# Nanobody design against an ANTAR domain-containing protein

The target is an ANTAR domain-containing protein from Verrucomicrobiota, possibly a single domain of it.

Target sequence: MTGSDAEAELAAVARLLESLGCPADRSLEMSRHVLRRAEQLARAKGRSREEALAHLLRLFARARSDGSDAGRPGV

Starting nanobody, numbered sequentially along the chain: QVQLQESGGGLVQAGGSLRLSCATSTHTFNIKYMAWFRQAPGKEREFVAVLNLSSGSTDYANSVKNRFTISRDNAKNTVYLQMNSLKPEDTAVYYCAALYYGYGVRYADVYDNWGQGTQVTVSS

Structure prediction before any mutation:
């Protein structure tokens, strides 16, 4: 993955996080953390980074819908 | 990355109490959440408790609610898990974990910073 591909992915994930309720002024920072975690999880579980990312985003959507996050999500 | 070190585990009789500690490194101030998870043999890591470091809000797994308390020592960057009325089913390795954002705080898979764990064994 090249640097410009990585920057495009960062921005795309930030927009997805905004659709899940992340404030726009925080979404790029949150995207960096999410992508870093996806890479770690993929290595640990022997899955593609894309599969790990989808898994994390699904967990975030589930947590938002059932109100299980302590405090405000995305912050 | 924050470094986390758990302590305080051990062997205790059912009905007893233990307090676990999780020391954090002092060089990171961006942690938003601290949590405890546990893992019994042959099982996946299970959520126990979480503390929002900004608001002080807490949340607990139903199985430990009213028996366990997560707290922190503001002077020392240490998070605690007070475990009262312990049961044999509380036997597990207990892990502390840290998170820089507030999405999915009950799910182990979202945490990227973990301690090495401390064993708690509750005898009947």
């Amino acid at each position: 993955m090249t640097g410009s591909d990585a920057e495009a992915e960062l921005a795309a994930v930030a927009r997805l996080l905004e659709s899940l309720g992340c404030p726009a002024d925080r979404s790029l920072e949150m995207s960096r953390h999410v992508l870093r975690r996806a890479e770690q999880l993929a290595r640990a579980k022997g899955r593609s980074r894309e599969e790990a990312l989808a898994h994390l985003l699904r967990l975030f959507a589930r947590a938002r819908s059932d109100g299980s996050d302590a405090g405000r999500p995305g912050v | 990355q924050v470094q986390l070190q758990e302590s305080g585990g051990g062997l205790v009789q059912a009905g007893g109490s233990l307090r676990l500690s999780c020391a954090t490194s002092t060089h990171t101030f961006n942690i938003k959440y601290m949590a405890w998870f546990r893992q019994a043999p042959g099982k996946e890591r299970e959520f126990v408790a979480v503390l929002n470091l900004s608001s002080g809000s807490t949340d607990y797994a139903n199985s430990v609610k009213n028996r366990f308390t997560i707290s922190r020592d503001n002077a020392k960057n240490t998070v605690y898990l007070q475990m009262n009325s312990l049961k044999p089913e509380d036997t597990a390795v207990y892990y502390c974990a840290a998170l820089y954002y507030g999405y999915g705080v009950r799910y182990a898979d979202v945490y990227d910073n973990w301690g090495q764990g401390t064993q708690v064994t509750v005898s009947s």

All structures and changes in binding described here are computed predictions, not measurements.

## Round 1

Problem: In the binder's CDR3, G104 makes a backbone hydrogen bond to target D69, and V110 rests against target F60. What does G104->K/V110->D do?

Solution: By the model, the variant is far less likely to bind than its parent, the best design so far, which is kept. No reliable pose emerges. Lysine may crowd the glycine's site, or aspartate may put a charge against an aromatic ring, but the two effects cannot be separated.

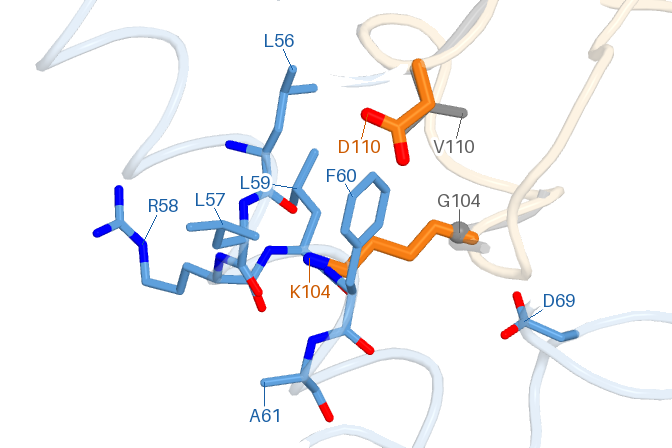
G104->K/V110->D laid onto the parent's pose near target F60 and D69, with old side chains gray, new ones orange and target residues blue. These views use one predicted model apiece and draw its polar contacts as dashes; the text goes by what most predictions agree on, which may be fewer bonds.

## Round 2

Problem: Binder S57, in CDR2, has no stable contact with the target. Binder D112, in CDR3, forms a salt bridge with target R36 and leans on R37. How does S57->R/D112->G fare?

Solution: The model rates it more likely to bind, and it becomes the parent. R57 only grazes target A70 and R72, while G112 brushes R37 and Q40. Binder Y107 also gains a hydrogen bond to target R62. The salt bridge appears dispensable, perhaps because glycine lets CDR3 settle differently, though this round cannot credit either replacement alone.

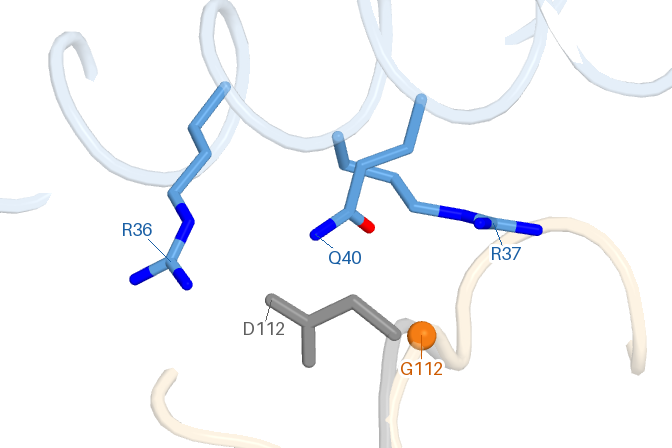
D112->G beside target R36, R37 and Q40.

## Round 3

Problem: Binder V110 packs against target F60. What happens with V110->L, which adds one carbon?

Solution: Binding becomes much less likely in the prediction, so valine stays. Leucine reaches target L56 and L59 as well as F60, while binder Y107 loses its hydrogen bond to R62. The extra hydrophobic contacts do not explain the drop. Possibly the longer side chain pushes the rest of CDR3 out of its preferred fit.

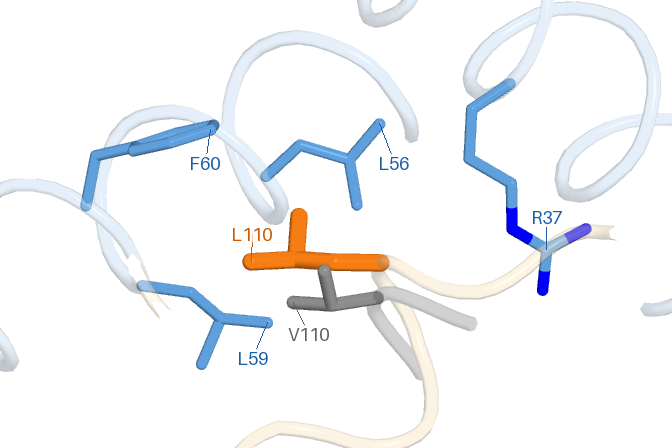
V110->L among target L56, L59 and F60.

## Round 4

Problem: Binder Y103, in CDR3, lies against target L17, C22, M30, F60 and P73. What is the effect of Y103->L?

Solution: This variant is more likely to bind, by the model, and takes over as parent. Leucine keeps only M30 and F60, and the hydrogen bond from binder Y107 to target R62 disappears. A compact aliphatic side chain may suit this nonpolar patch better than a large ring with a hydroxyl. Losing the R62 bond is therefore unlikely to explain round 3 by itself.

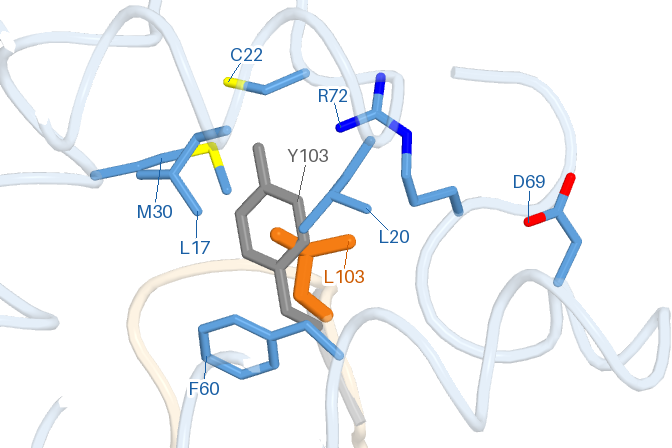
Y103->L with target L17, C22, M30 and F60.

## Round 5

Problem: In CDR1, binder Y33 sits against G71 in a target loop. How does Y33->K change the prediction?

Solution: The variant is far less likely to bind, by the model, and is dropped. Lysine forms a salt bridge with target D69, packs against V75 and hydrogen-bonds to its backbone. These contacts do not account for the outcome. Polar bonds to a potentially mobile chain end may be worth less than the tyrosine's flat packing surface.

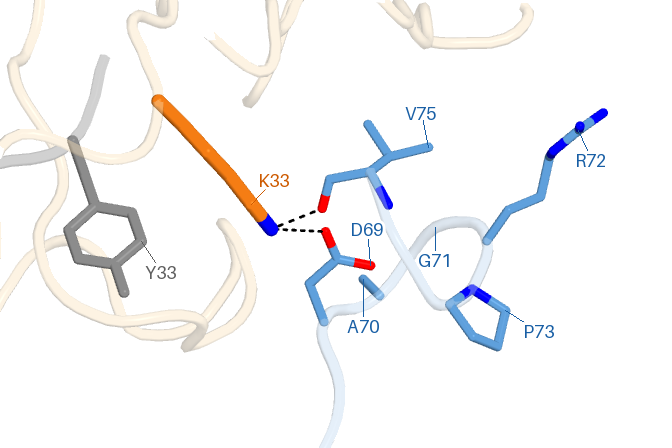
Y33->K near target D69, G71 and V75.

## Round 6

Problem: Binder Y107, in CDR3, covers L59, R62 and A63 on a target helix. Where does Y107->W lead?

Solution: The model finds binding far less likely, and the parent keeps its tyrosine. The variant cannot be placed on the target with confidence. Tryptophan is also aromatic, so a ring alone seems insufficient, and the particular size and shape of tyrosine may matter.

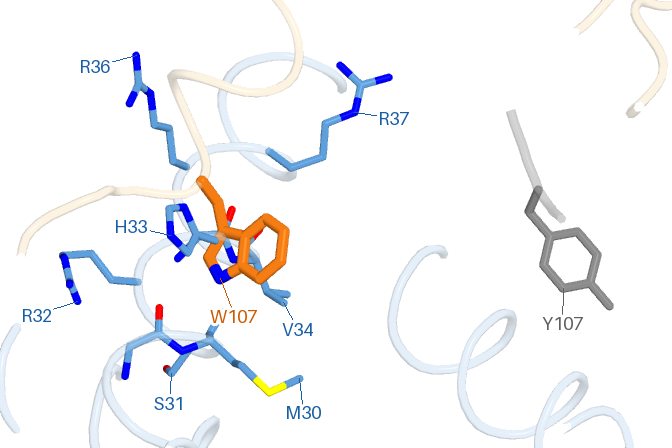
Y107->W laid onto the parent's pose, with target M30, H33, V34 and R37 drawn.

## Round 7

Problem: Binder D59, in CDR2, touches target A70, while binder Y107 lies along target L59, R62 and A63. What comes of D59->S/Y107->L?

Solution: The pair is much less likely to bind, by the model, and neither replacement is kept. There is no dependable pose to inspect. Leucine may cover the helix less well than tyrosine, though serine at 59 could also contribute.

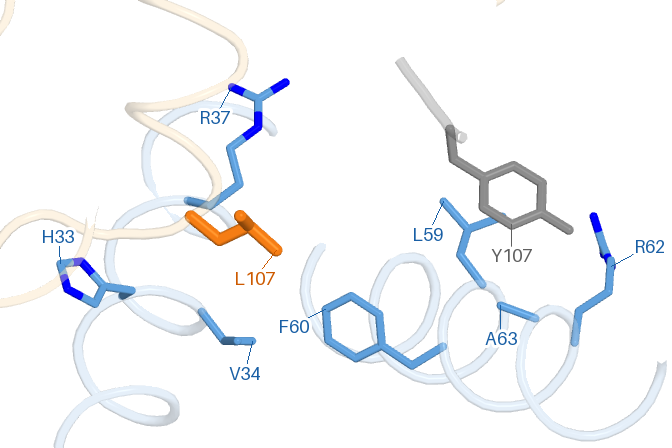
Y107->L laid onto the parent's pose, with target L59, F60, R62 and A63.

## Round 8

Problem: In CDR3, binder D109 hydrogen-bonds to target H55, makes a backbone hydrogen bond to R37, and packs against L41 and H55. What does D109->H do?

Solution: Predicted binding is far less likely, so aspartate remains. The model settles on no trustworthy arrangement. Histidine can form hydrogen bonds, but it is bulkier and lacks the negative charge that probably suits a site bordered by target R37 and K45.

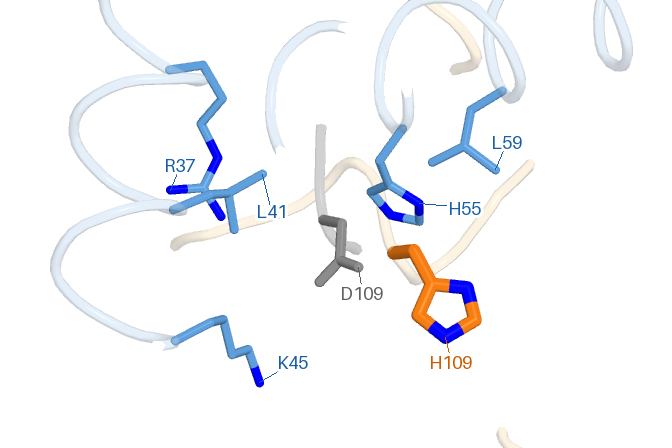
D109->H near target R37, L41, K45 and H55.

## Round 9

Problem: In the current parent, binder R57 holds no lasting contact with the target. What happens when R57->S restores the starting residue?

Solution: The variant is about as likely to bind, by the model, and the parent retains R57. Serine just skims target A70. Since removing the arginine makes little difference, the gain in round 2 probably came from D112->G, although this comparison is made with L103 already in place.

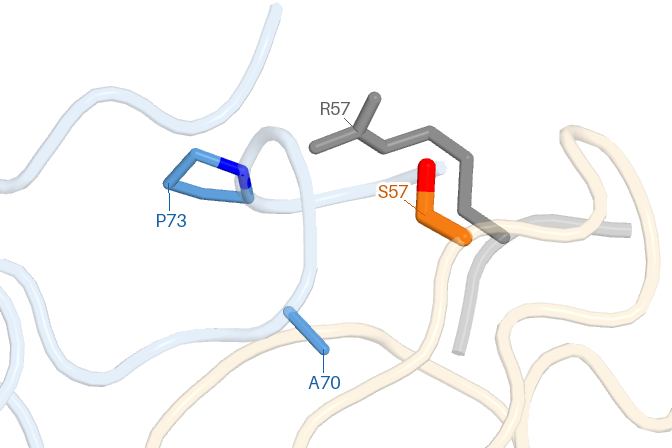
R57->S beside target A70 and P73.

## Round 10

Problem: Binder Y111, in CDR3, meets target R37 through a backbone hydrogen bond. How does Y111->H fare?

Solution: By the model it is far less likely to bind, and tyrosine is retained. The predicted placement is too uncertain to interpret. A backbone bond does not directly need the tyrosine ring, so the known contact leaves the result unexplained. The ring may help hold CDR3 in shape.

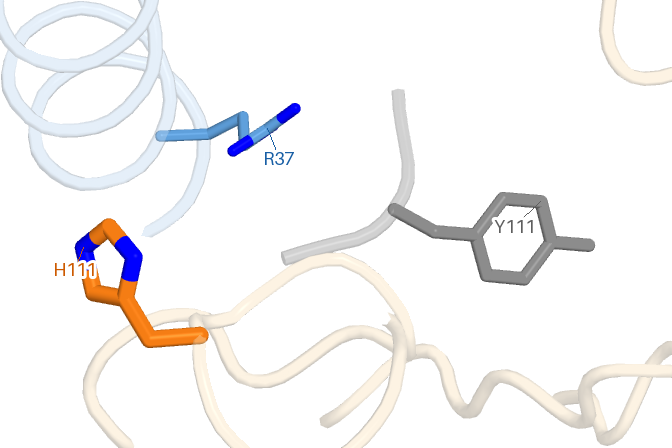
Y111->H laid onto the parent's pose next to target R37.

## Round 11

Problem: In CDR3, binder Y100 rests on target H33, and binder L103 on M30 and F60. What is the effect of Y100->P/L103->V?

Solution: The model sees about the same likelihood of binding, so the parent stands. P100 still contacts H33 and adds a backbone hydrogen bond to target R26. V103 keeps F60 and trades M30 for P73. Both positions seem to tolerate smaller nonpolar residues, although a gain at one could mask a loss at the other.

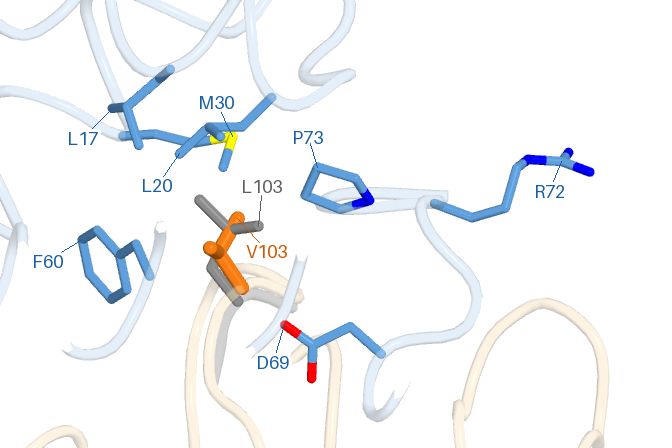
L103->V with target M30, F60 and P73.

## Round 12

Problem: Binder Y33 contacts target G71, and binder Y107 spans target L59, R62 and A63. What follows from Y33->P/Y107->N?

Solution: This design is much less likely to bind, by the model, and is set aside. P33 has no consistent target contact, N107 keeps only L59, and the binder shifts position. Binder Y101 leaves target H33 and V34 and picks up C22 and P23. Binder V110 gains L59, and binder K32 moves away from the like-charged target R26. Removing two broad rings probably loosens the fit, but their shares are unknown.

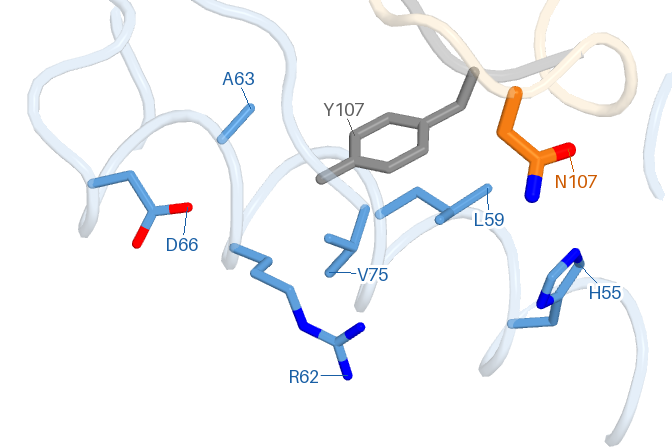
Y107->N near target L59, R62 and A63.

## Round 13

Problem: Binder Y101, in CDR3, nestles among target M30, H33, V34 and F60. What does Y101->I do?

Solution: Binding is far less likely in the model's view, and Y101 stays. No convincing complex is predicted. Isoleucine is hydrophobic, but it may be too short to bridge the two target helices as the ring does. The aliphatic preference seen at 103 does not appear to extend to this neighbor.

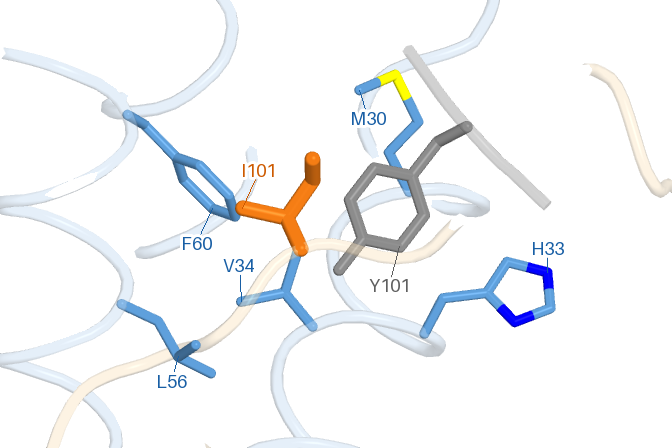
Y101->I laid onto the parent's pose among target M30, H33, V34 and F60.

## Round 14

Problem: Binder D109 lies against target L41 and H55, with hydrogen bonds to H55 and, through the backbone, to R37. How does D109->N compare?

Solution: The variant is far less likely to bind, by the model, and is not carried forward. Its pose is unresolved. Asparagine nearly matches aspartate in size, so bulk is an unlikely cause. The result points to the negative charge, or to the carboxylate's two hydrogen-bond acceptors.

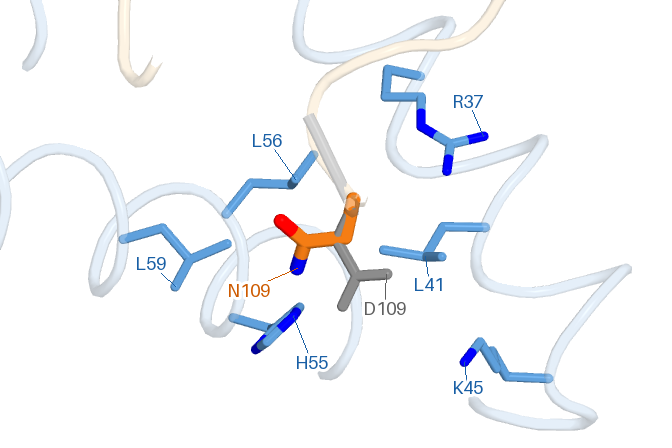
D109->N laid onto the parent's pose near target R37, L41, K45 and H55.

## Round 15

Problem: Binder D109 combines hydrogen bonds to target R37 and H55 with packing on L41 and H55. What happens with D109->L?

Solution: The model makes binding much less likely, leaving the parent unchanged. It offers no firm placement for the variant. Leucine might suit L41, but its side chain cannot hydrogen-bond to H55. Like histidine and asparagine, it lacks the carboxylate this site seems to need.

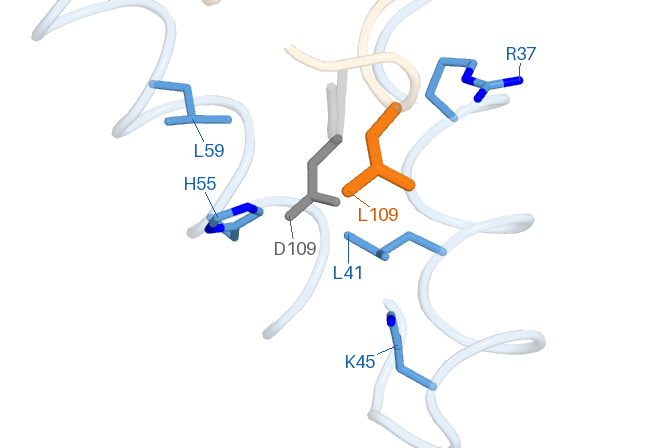
D109->L with target R37, L41, K45 and H55.

## Round 16

Problem: Binder R57 has no regular partner on the target, while binder Y107 packs against target L59, R62 and A63. How does R57->Q/Y107->R fare?

Solution: It is far less likely to bind, by the model, and both replacements are discarded. No credible pose is found. Position 57 tolerated serine, so 107 is the likelier cause, though it is not isolated here. Arginine gives up the tyrosine's shape and could bring a positive charge close to target R62.

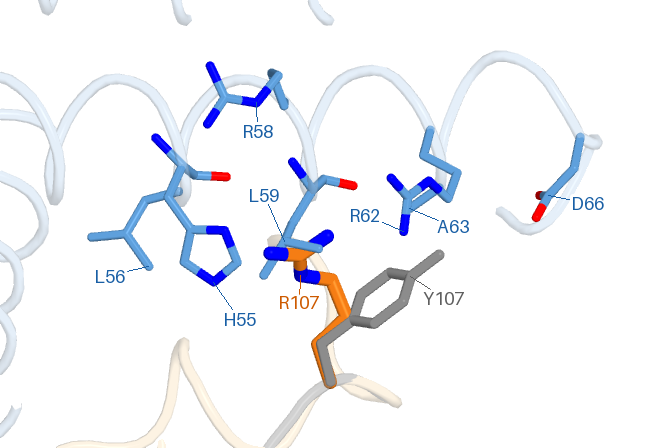
Y107->R laid onto the parent's pose near target L59, R62 and A63.

## Round 17

Problem: In the current parent, binder G104 makes only light contact with target F60 and A63. What does G104->D do?

Solution: By the model, binding is far less likely, so glycine stays. The variant's position on the target remains uncertain. There may be little room for a side chain here, or CDR3 may need a backbone bend that glycine makes easily. Either would also fit round 1, which included lysine at this position.

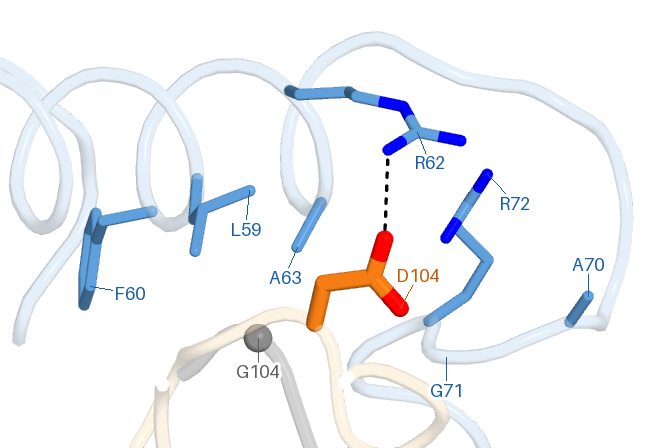
G104->D near target L59, F60, R62 and A63.

## What the target wants from a binder

The best design comes from round 4 and carries S57->R/Y103->L/D112->G. By the model, it is far more likely to bind than the starting nanobody, and its interface is predicted with confidence.

Final sequence: QVQLQESGGGLVQAGGSLRLSCATSTHTFNIKYMAWFRQAPGKEREFVAVLNLSSGRTDYANSVKNRFTISRDNAKNTVYLQMNSLKPEDTAVYYCAALYYGLGVRYADVYGNWGQGTQVTVSS

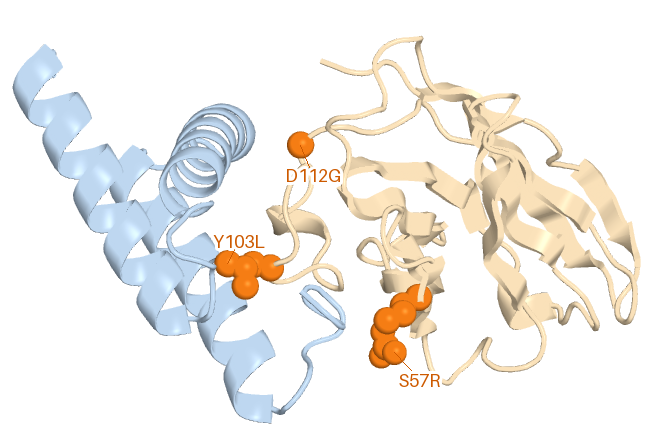
The whole final complex, with the target pale blue, the binder pale orange and the side chains that differ from the start as orange spheres.

The predictions favor a CDR3 fitted closely to the target's helices. Binder Y101, L103 and V110 gather around target F60, and each has its own preference: tyrosine at 101, a compact aliphatic residue at 103, and valine over leucine at 110. Binder Y107 covers target L59, R62 and A63, and every variant that replaced it fared far worse. Binder D109 supplies a carboxylate beside target H55 and R37, for which none of the tested residues could substitute.

Around this core, the predictions favor keeping glycine at binder position 104 and tyrosine at 33 and 111. Glycine is probably preferable to aspartate at 112, while 57, and perhaps 100, allow more freedom. They argue against neutralizing D109, enlarging G104 or V110, and exchanging the key tyrosines even for similar residues. Extra contacts alone are a poor guide to predicted binding: L110 and K33 added them and fared much worse, while L103 gave some up and fared better.